# Nanobody substitutions against a Bacillaceae tail terminator

The nanobody covered a patch of the Bacillaceae tail terminator made up of one face of a helix, a short aromatic strand and a loop rich in charged residues. All structures and binding effects described here were computed, and none was measured.

Target sequence: MRIKDLVDFIESLYSFPYFYNKFPREHAPDECAAVRLTGGFPVEQWLGKRQPSFQILVRGLKDVDDPDSITKCEEKAFSIHSLLTNRRDFKIGTESVVVIRAMNSVPIYIGDDDAGRPIYSMNFDVVIRPNLKEE

Starting nanobody: EVQLVESGGGLVQAGGSLRLSCAASGFTFSSYSMDWYRQAPGKQRVVVASIFIRGYTYYSNSVKGRFTISRDNAKNTVYLQMNSLKPEDTAVYYCAADNYEGDTFGDTKYWGQGTQVTVSS

Computed backbone of the complex, before any changes:
């Protein structure tokens, strides 16, 4: 599962500024998300099933710019979480997905960055259908 | 070797338009954010516009609504469309490539040689 294909899929469900791996240092919107692969279970565990994992970080407005920033950031994080949780039987790029599972029942507030922007974290695993040799 | 080559600069009357191009080679273009900077005589080099890997754009307040950054990953080229040009836009314009979003460490930034833009009143 490639990070570009994963983020293309997430964006198709919830339109938002997405970045790979980390937030850009400069000139990105305050309200944005970063998506990164976090590994997963070993392949042999499922007789050729793959279970990669990923994290979404959702960032909000600076606290000085909006006193409701934490609540608004939470709402966006919950929207993404609900759209992904227990989604079944679709494709990410060329990969056939059995299910996406949330590793936490809710998005987690992990604090503010140095600019006072709240960050919510969500972690997921993906059950990918084994590739059967057809050619 | 990394190369960034700017073109499209020149002399134009106020209210006119120019389109800058920056041709890139020597790195995976689609994995870099691309920027336009400018440096007026006696001043520091400042960012004008940025385009991120997924297509999000940033503009400085002085050029918002007049300039448009775009990229063509198939041609390894970034563009700056400059409309409603003012004498204050007179500067050397530099293309830059930045790997803020990639998997490389550190502050990897590559610079072009620059192209002169002169806006006459």

Numbering runs sequentially along each chain, without an antibody scheme. Each round was built on and compared with the reference, the best design up to that point.

## Round 1: F52N/G102Q

Binder Phe52, in CDR2, rested against target Phe19, Pro24, His27 and Ala28, while Gly102, in CDR3, had no steady partner. The predicted call for F52N/G102Q was greatly weakened binding, and the pair was dropped. The variant could not be placed reliably. Losing the aromatic ring was a plausible cause, though neither substitution was tested alone.

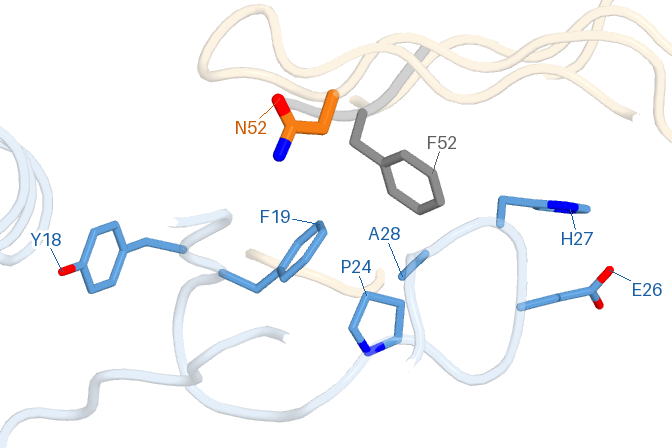
F52N with target Phe19, Pro24, His27 and Ala28, showing the old side chain in gray, the new in orange and target residues in blue. Here and below, any dashes link polar atoms that lie close in one sampled model; the text goes by what most predictions agree on, which may be fewer bonds.

## Round 2: R54E

In CDR2, binder Arg54 formed salt bridges with target Asp8 and Glu11, lay against Val7, Tyr18 and Tyr20, and hydrogen-bonded to Tyr20. R54E sharply weakened the predicted interaction and was discarded. No dependable pose emerged, probably because a carboxylate lost the salt bridges and repelled the acidic helix face.

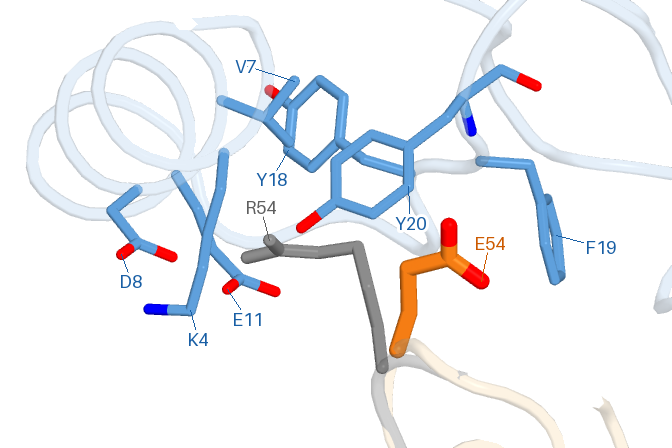
R54E laid onto the earlier pose, with target Asp8, Glu11 and Tyr20.

## Round 3: R54N

R54N put a short, neutral amide in place of the arginine that bridged target Asp8 and Glu11. It was predicted to make the binder far less potent, so Arg54 stayed. The binding geometry was uncertain. Losing charge and reach was apparently costly even without repulsion.

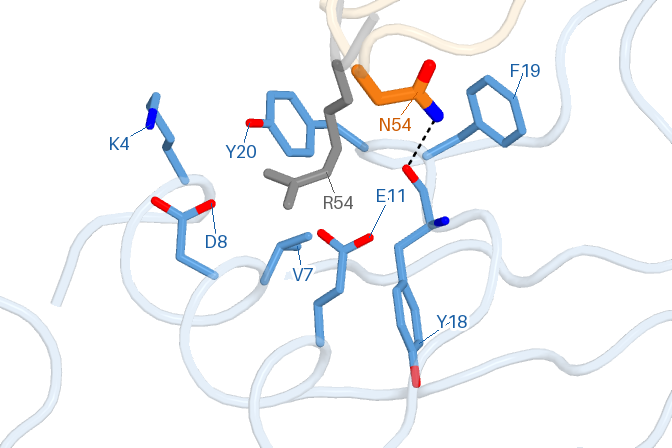
R54N with target Val7, Asp8, Glu11 and Tyr20.

## Round 4: G102S

G102S added a small hydroxyl side chain where binder Gly102 had no lasting contact. The binder was expected to bind about as well, and the reference stood. Ser102 only grazed target Asn21 and Lys22, probably too lightly to matter. Binder Tyr56 gained target Pro29 but lost hydrogen bonds to Glu11 and the Phe16 backbone.

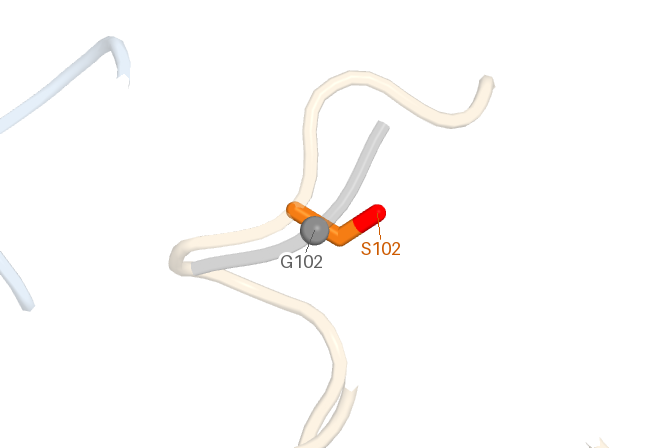
G102S, with no target residue near enough to draw.

## Round 5: F52T/D107I

F52T/D107I replaced the ring nestled between target Phe19 and the loop, along with a CDR3 aspartate that brushed target Arg25. Modelled binding moved steeply downward, and neither substitution was kept. No trustworthy pose resulted. As in round 1, loss of Phe52 was suspect, but the second substitution could have contributed.

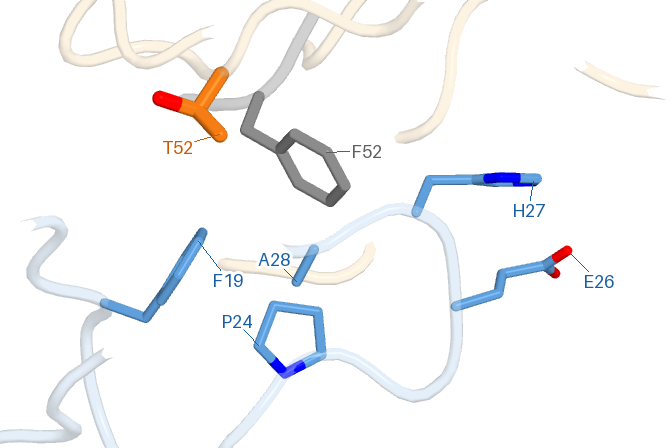
F52T with target Phe19, Pro24, His27 and Ala28.

## Round 6: R54Q/Y100F

Binder Tyr100, in CDR3, leaned on target Arg25 and hydrogen-bonded to Glu26, while binder Arg54 held the acidic helix. R54Q/Y100F was computed to bind far more weakly and was set aside. Its placement was unresolved. Losing arginine's charge could have sufficed, leaving the role of the tyrosine hydroxyl unknown.

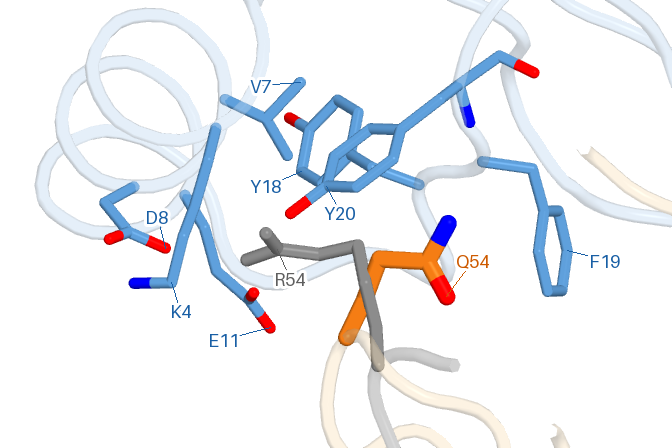
R54Q with target Asp8, Glu11, Tyr18 and Tyr20.

## Round 7: R54E/E101S

R54E/E101S reversed the charge facing target Asp8 and Glu11 and shortened a CDR3 residue touching target Phe19. The pair severely weakened the modelled interaction and was rejected. No reliable complex was obtained. Since R54E alone had done likewise, this revealed little about Ser101.

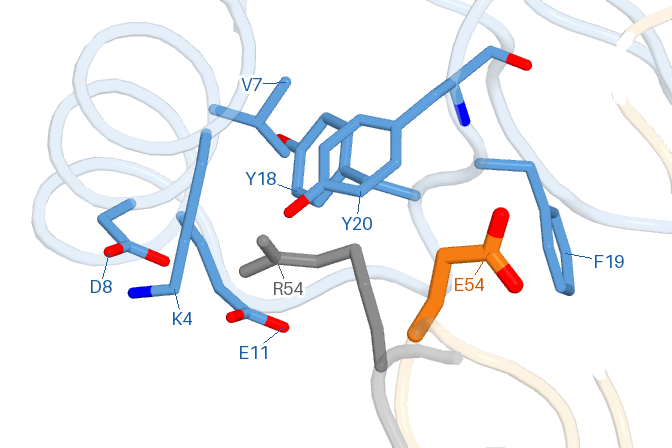
R54E overlaid on the earlier pose, with target Val7, Asp8 and Glu11.

## Round 8: Y56W/Y58N

In CDR2, binder Tyr56 touched target Pro17 and Phe19 and hydrogen-bonded to Glu11 and the Phe16 backbone, while binder Tyr58 rested on target His27. Y56W/Y58N left predicted potency about equal and was not carried forward.

Trp56 kept the hydrogen bond to target Glu11 and lay against Glu11, Phe16 and Pro17. Asn58 bonded to the target His27 backbone and touched Pro29, while binder Arg54 lost target Tyr18. Gains and losses may have cancelled.

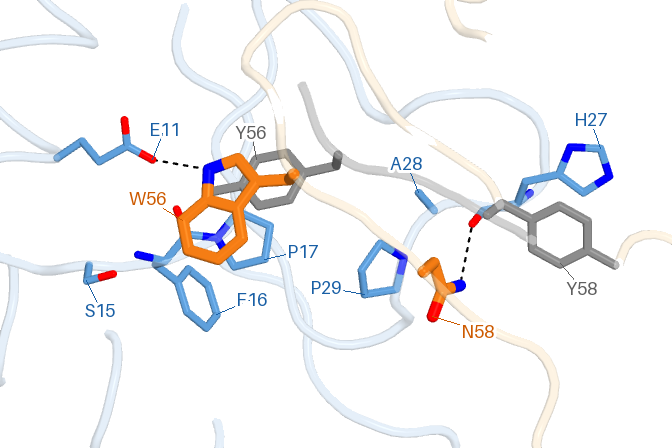
Y56W/Y58N with target Glu11, Phe16, Pro17, His27 and Pro29.

## Round 9: I53V/Y100M

I53V/Y100M trimmed a CDR2 residue lying on target Tyr20 and replaced the tyrosine engaging target Arg25 and Glu26. Given both, the binder was expected to bind better, and it became the reference.

Val53 still met target Tyr20, while Met100 only skimmed Lys22 and Arg25. Binder Tyr56 gained target Pro29 but lost Pro17 and both hydrogen bonds. These contacts did not explain the gain, and neither substitution could be credited alone.

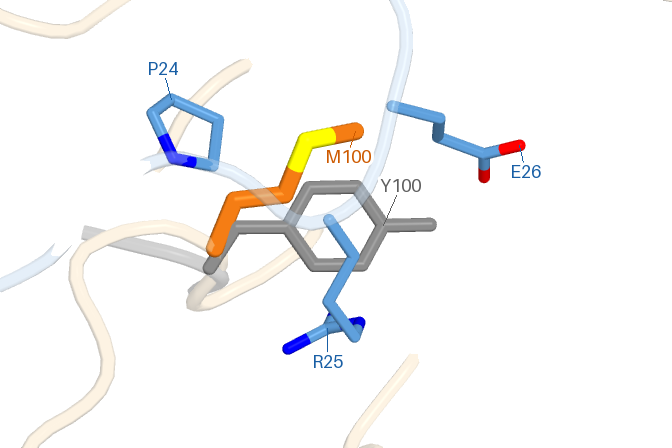
Y100M with target Pro24, Arg25 and Glu26.

## Round 10: E101K

E101K reversed the charge of binder Glu101, which now lightly touched target Phe19, Tyr20 and Lys22. Predicted binding moved downward, so glutamate stayed. Lys101 instead brushed target Pro24, Glu26 and His27. A positive charge may have been less welcome near target Lys22.

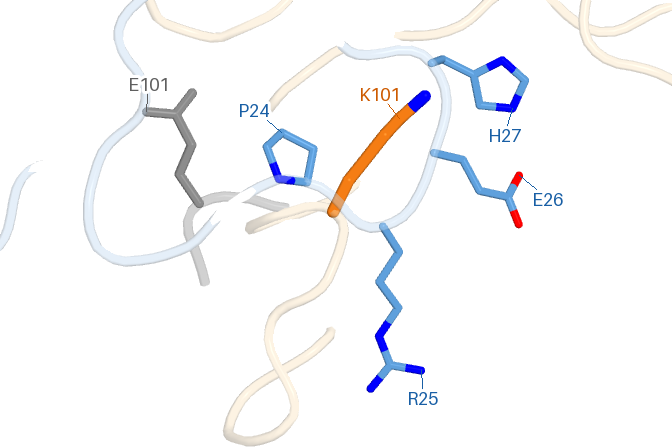
E101K, with the old binder laid onto the new pose, beside target Pro24, Glu26 and His27.

## Round 11: Y56F

Y56F removed the hydroxyl from binder Tyr56, then lying against target Phe19 and Pro29. The computed call was weakened binding, and tyrosine was retained. Phe56 touched the same residues, so the contacts offered no explanation.

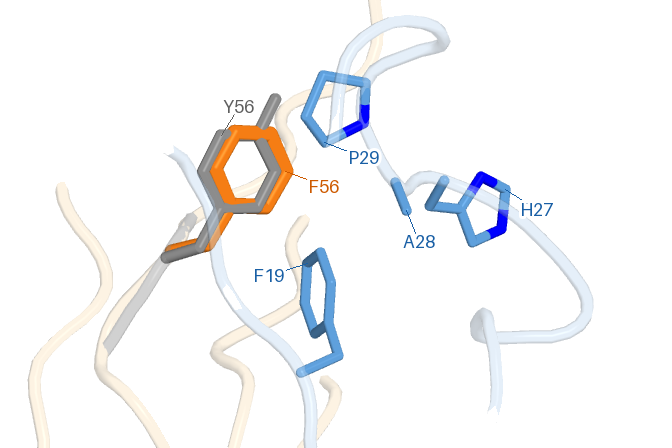
Y56F with target Phe19, His27, Ala28 and Pro29.

## Round 12: R54F

R54F placed an aromatic ring where arginine had met target Val7, Tyr18, Tyr20 and the helix acids. It greatly weakened the predicted interaction and was dropped. No convincing pose remained. Hydrophobic bulk apparently could not replace the salt bridges and hydrogen bond.

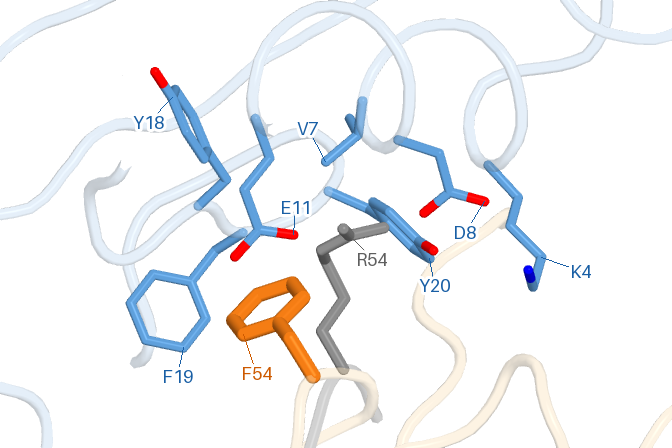
R54F with target Val7, Asp8, Glu11, Tyr18 and Tyr20.

## Round 13: S50R

Binder Ser50, in CDR2, made only glancing contact with target His27. S50R was predicted to render the binder less potent and was not kept. Arg50 hydrogen-bonded to the target Glu26 backbone, but the pose shifted: binder Phe52 lost target His27, and binder Tyr56 traded target Pro29 for Pro17. Accommodating the long side chain probably cost more than the bond returned.

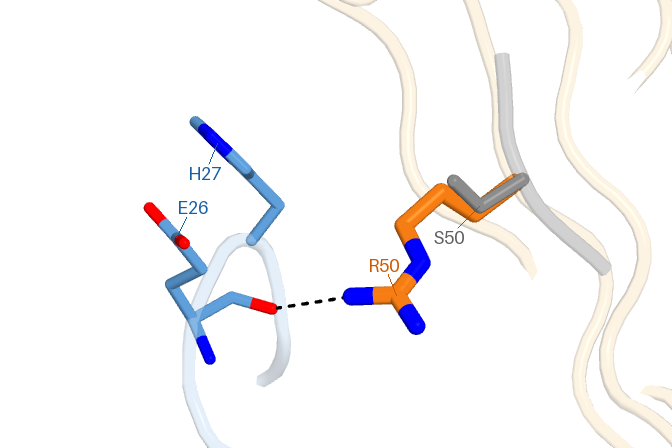
S50R with target Glu26 and His27.

## Round 14: G102Y

Binder Gly102 now just grazed target Lys22. With G102Y, the binder was expected to bind better, and this became the reference. Tyr102 settled against target Tyr20. Binder Met100 gained packing with target Arg25, while binder Glu101 pressed on target Phe19 and bonded through its own backbone to Asn21. The ring probably reached a surface that serine could not, steadying CDR3.

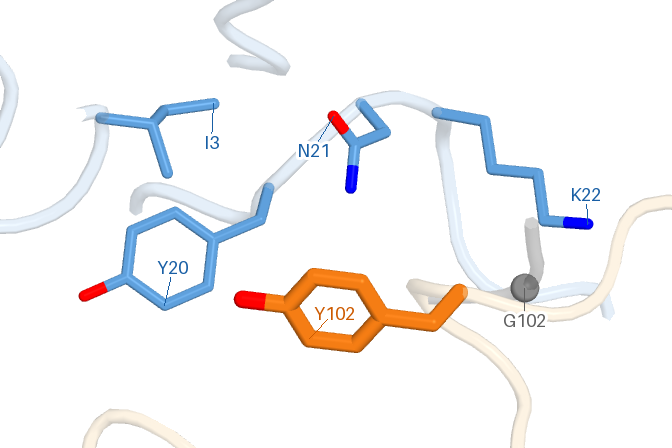
G102Y with target Ile3, Tyr20, Asn21 and Lys22.

## Round 15: Y102V

Y102V exchanged the ring resting on target Tyr20 for a short, branched side chain. Modelled binding moved downward, and Tyr102 stayed. Val102 merely brushed target Lys22, suggesting that it lacked the reach. Binder Glu101 lost its packing and hydrogen bond with target Tyr20, and target Ala28 passed from binder Phe52 to Tyr56.

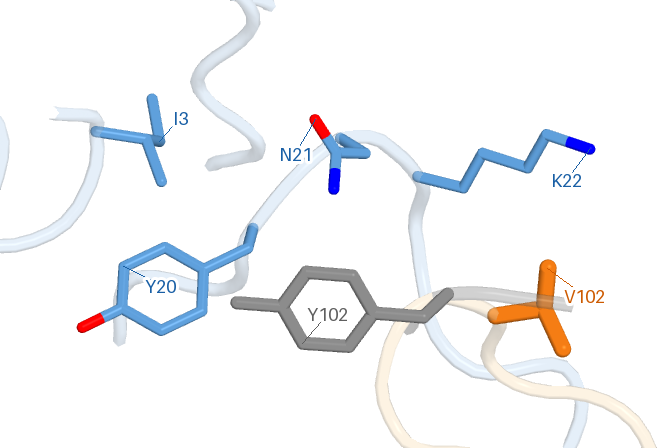
Y102V with target Ile3, Tyr20, Asn21 and Lys22.

## Round 16: Y56F

Y56F was applied with Tyr102 present and binder Tyr56 still against target Phe19 and Pro29. The prediction was greatly weakened binding, and the reference stood.

Phe56 kept target Pro29 but traded Phe19 for Ala28. Binder Glu101 lost target Phe19 and its bond to the Tyr20 backbone, and binder Lys109 lost its salt bridge to target Glu26. A polar group on the ring, which tryptophan also offered in round 8, may have helped position the interface, although the reference showed no Tyr56 hydrogen bond to the target.

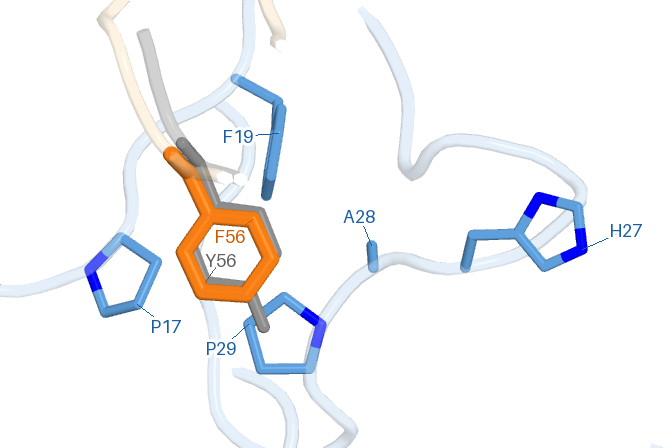
Y56F with target Pro17, Phe19, Ala28 and Pro29.

## I53V/Y100M/G102Y

The best design carried I53V/Y100M/G102Y. It was predicted to bind far better than the start, with moderate confidence in its interface.

Final nanobody: EVQLVESGGGLVQAGGSLRLSCAASGFTFSSYSMDWYRQAPGKQRVVVASIFVRGYTYYSNSVKGRFTISRDNAKNTVYLQMNSLKPEDTAVYYCAADNMEYDTFGDTKYWGQGTQVTVSS

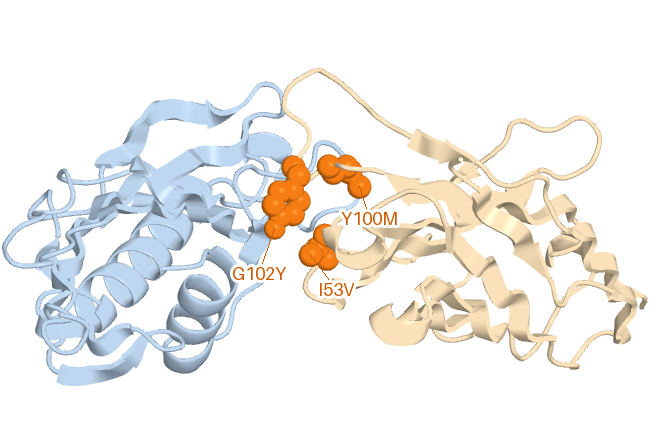
The final complex, with the target pale blue, the binder pale orange and the I53V/Y100M/G102Y side chains as orange spheres.

## What the target wanted from a binder

In CDR2, the predictions favored the long, positive Arg54 against target Asp8 and Glu11, and Tyr56 beside target Phe19 and Pro29. Aromatic Phe52 also appeared important, although it was replaced only in paired substitutions.

In CDR3, they favored tyrosine at 102, reaching target Tyr20, and glutamate over lysine at 101. Met100 and CDR2's Val53 were supported only as a pair. In the final model, binder Asp98 and Asp107 formed salt bridges with target Arg25, and binder Lys109 with target Glu26, though none was tested alone.

The predictions argued against acidic or neutral residues at binder position 54, removing the Tyr56 hydroxyl, bulky arginine at 50, shrinking Tyr102 to valine and, less certainly, small polar residues at 52.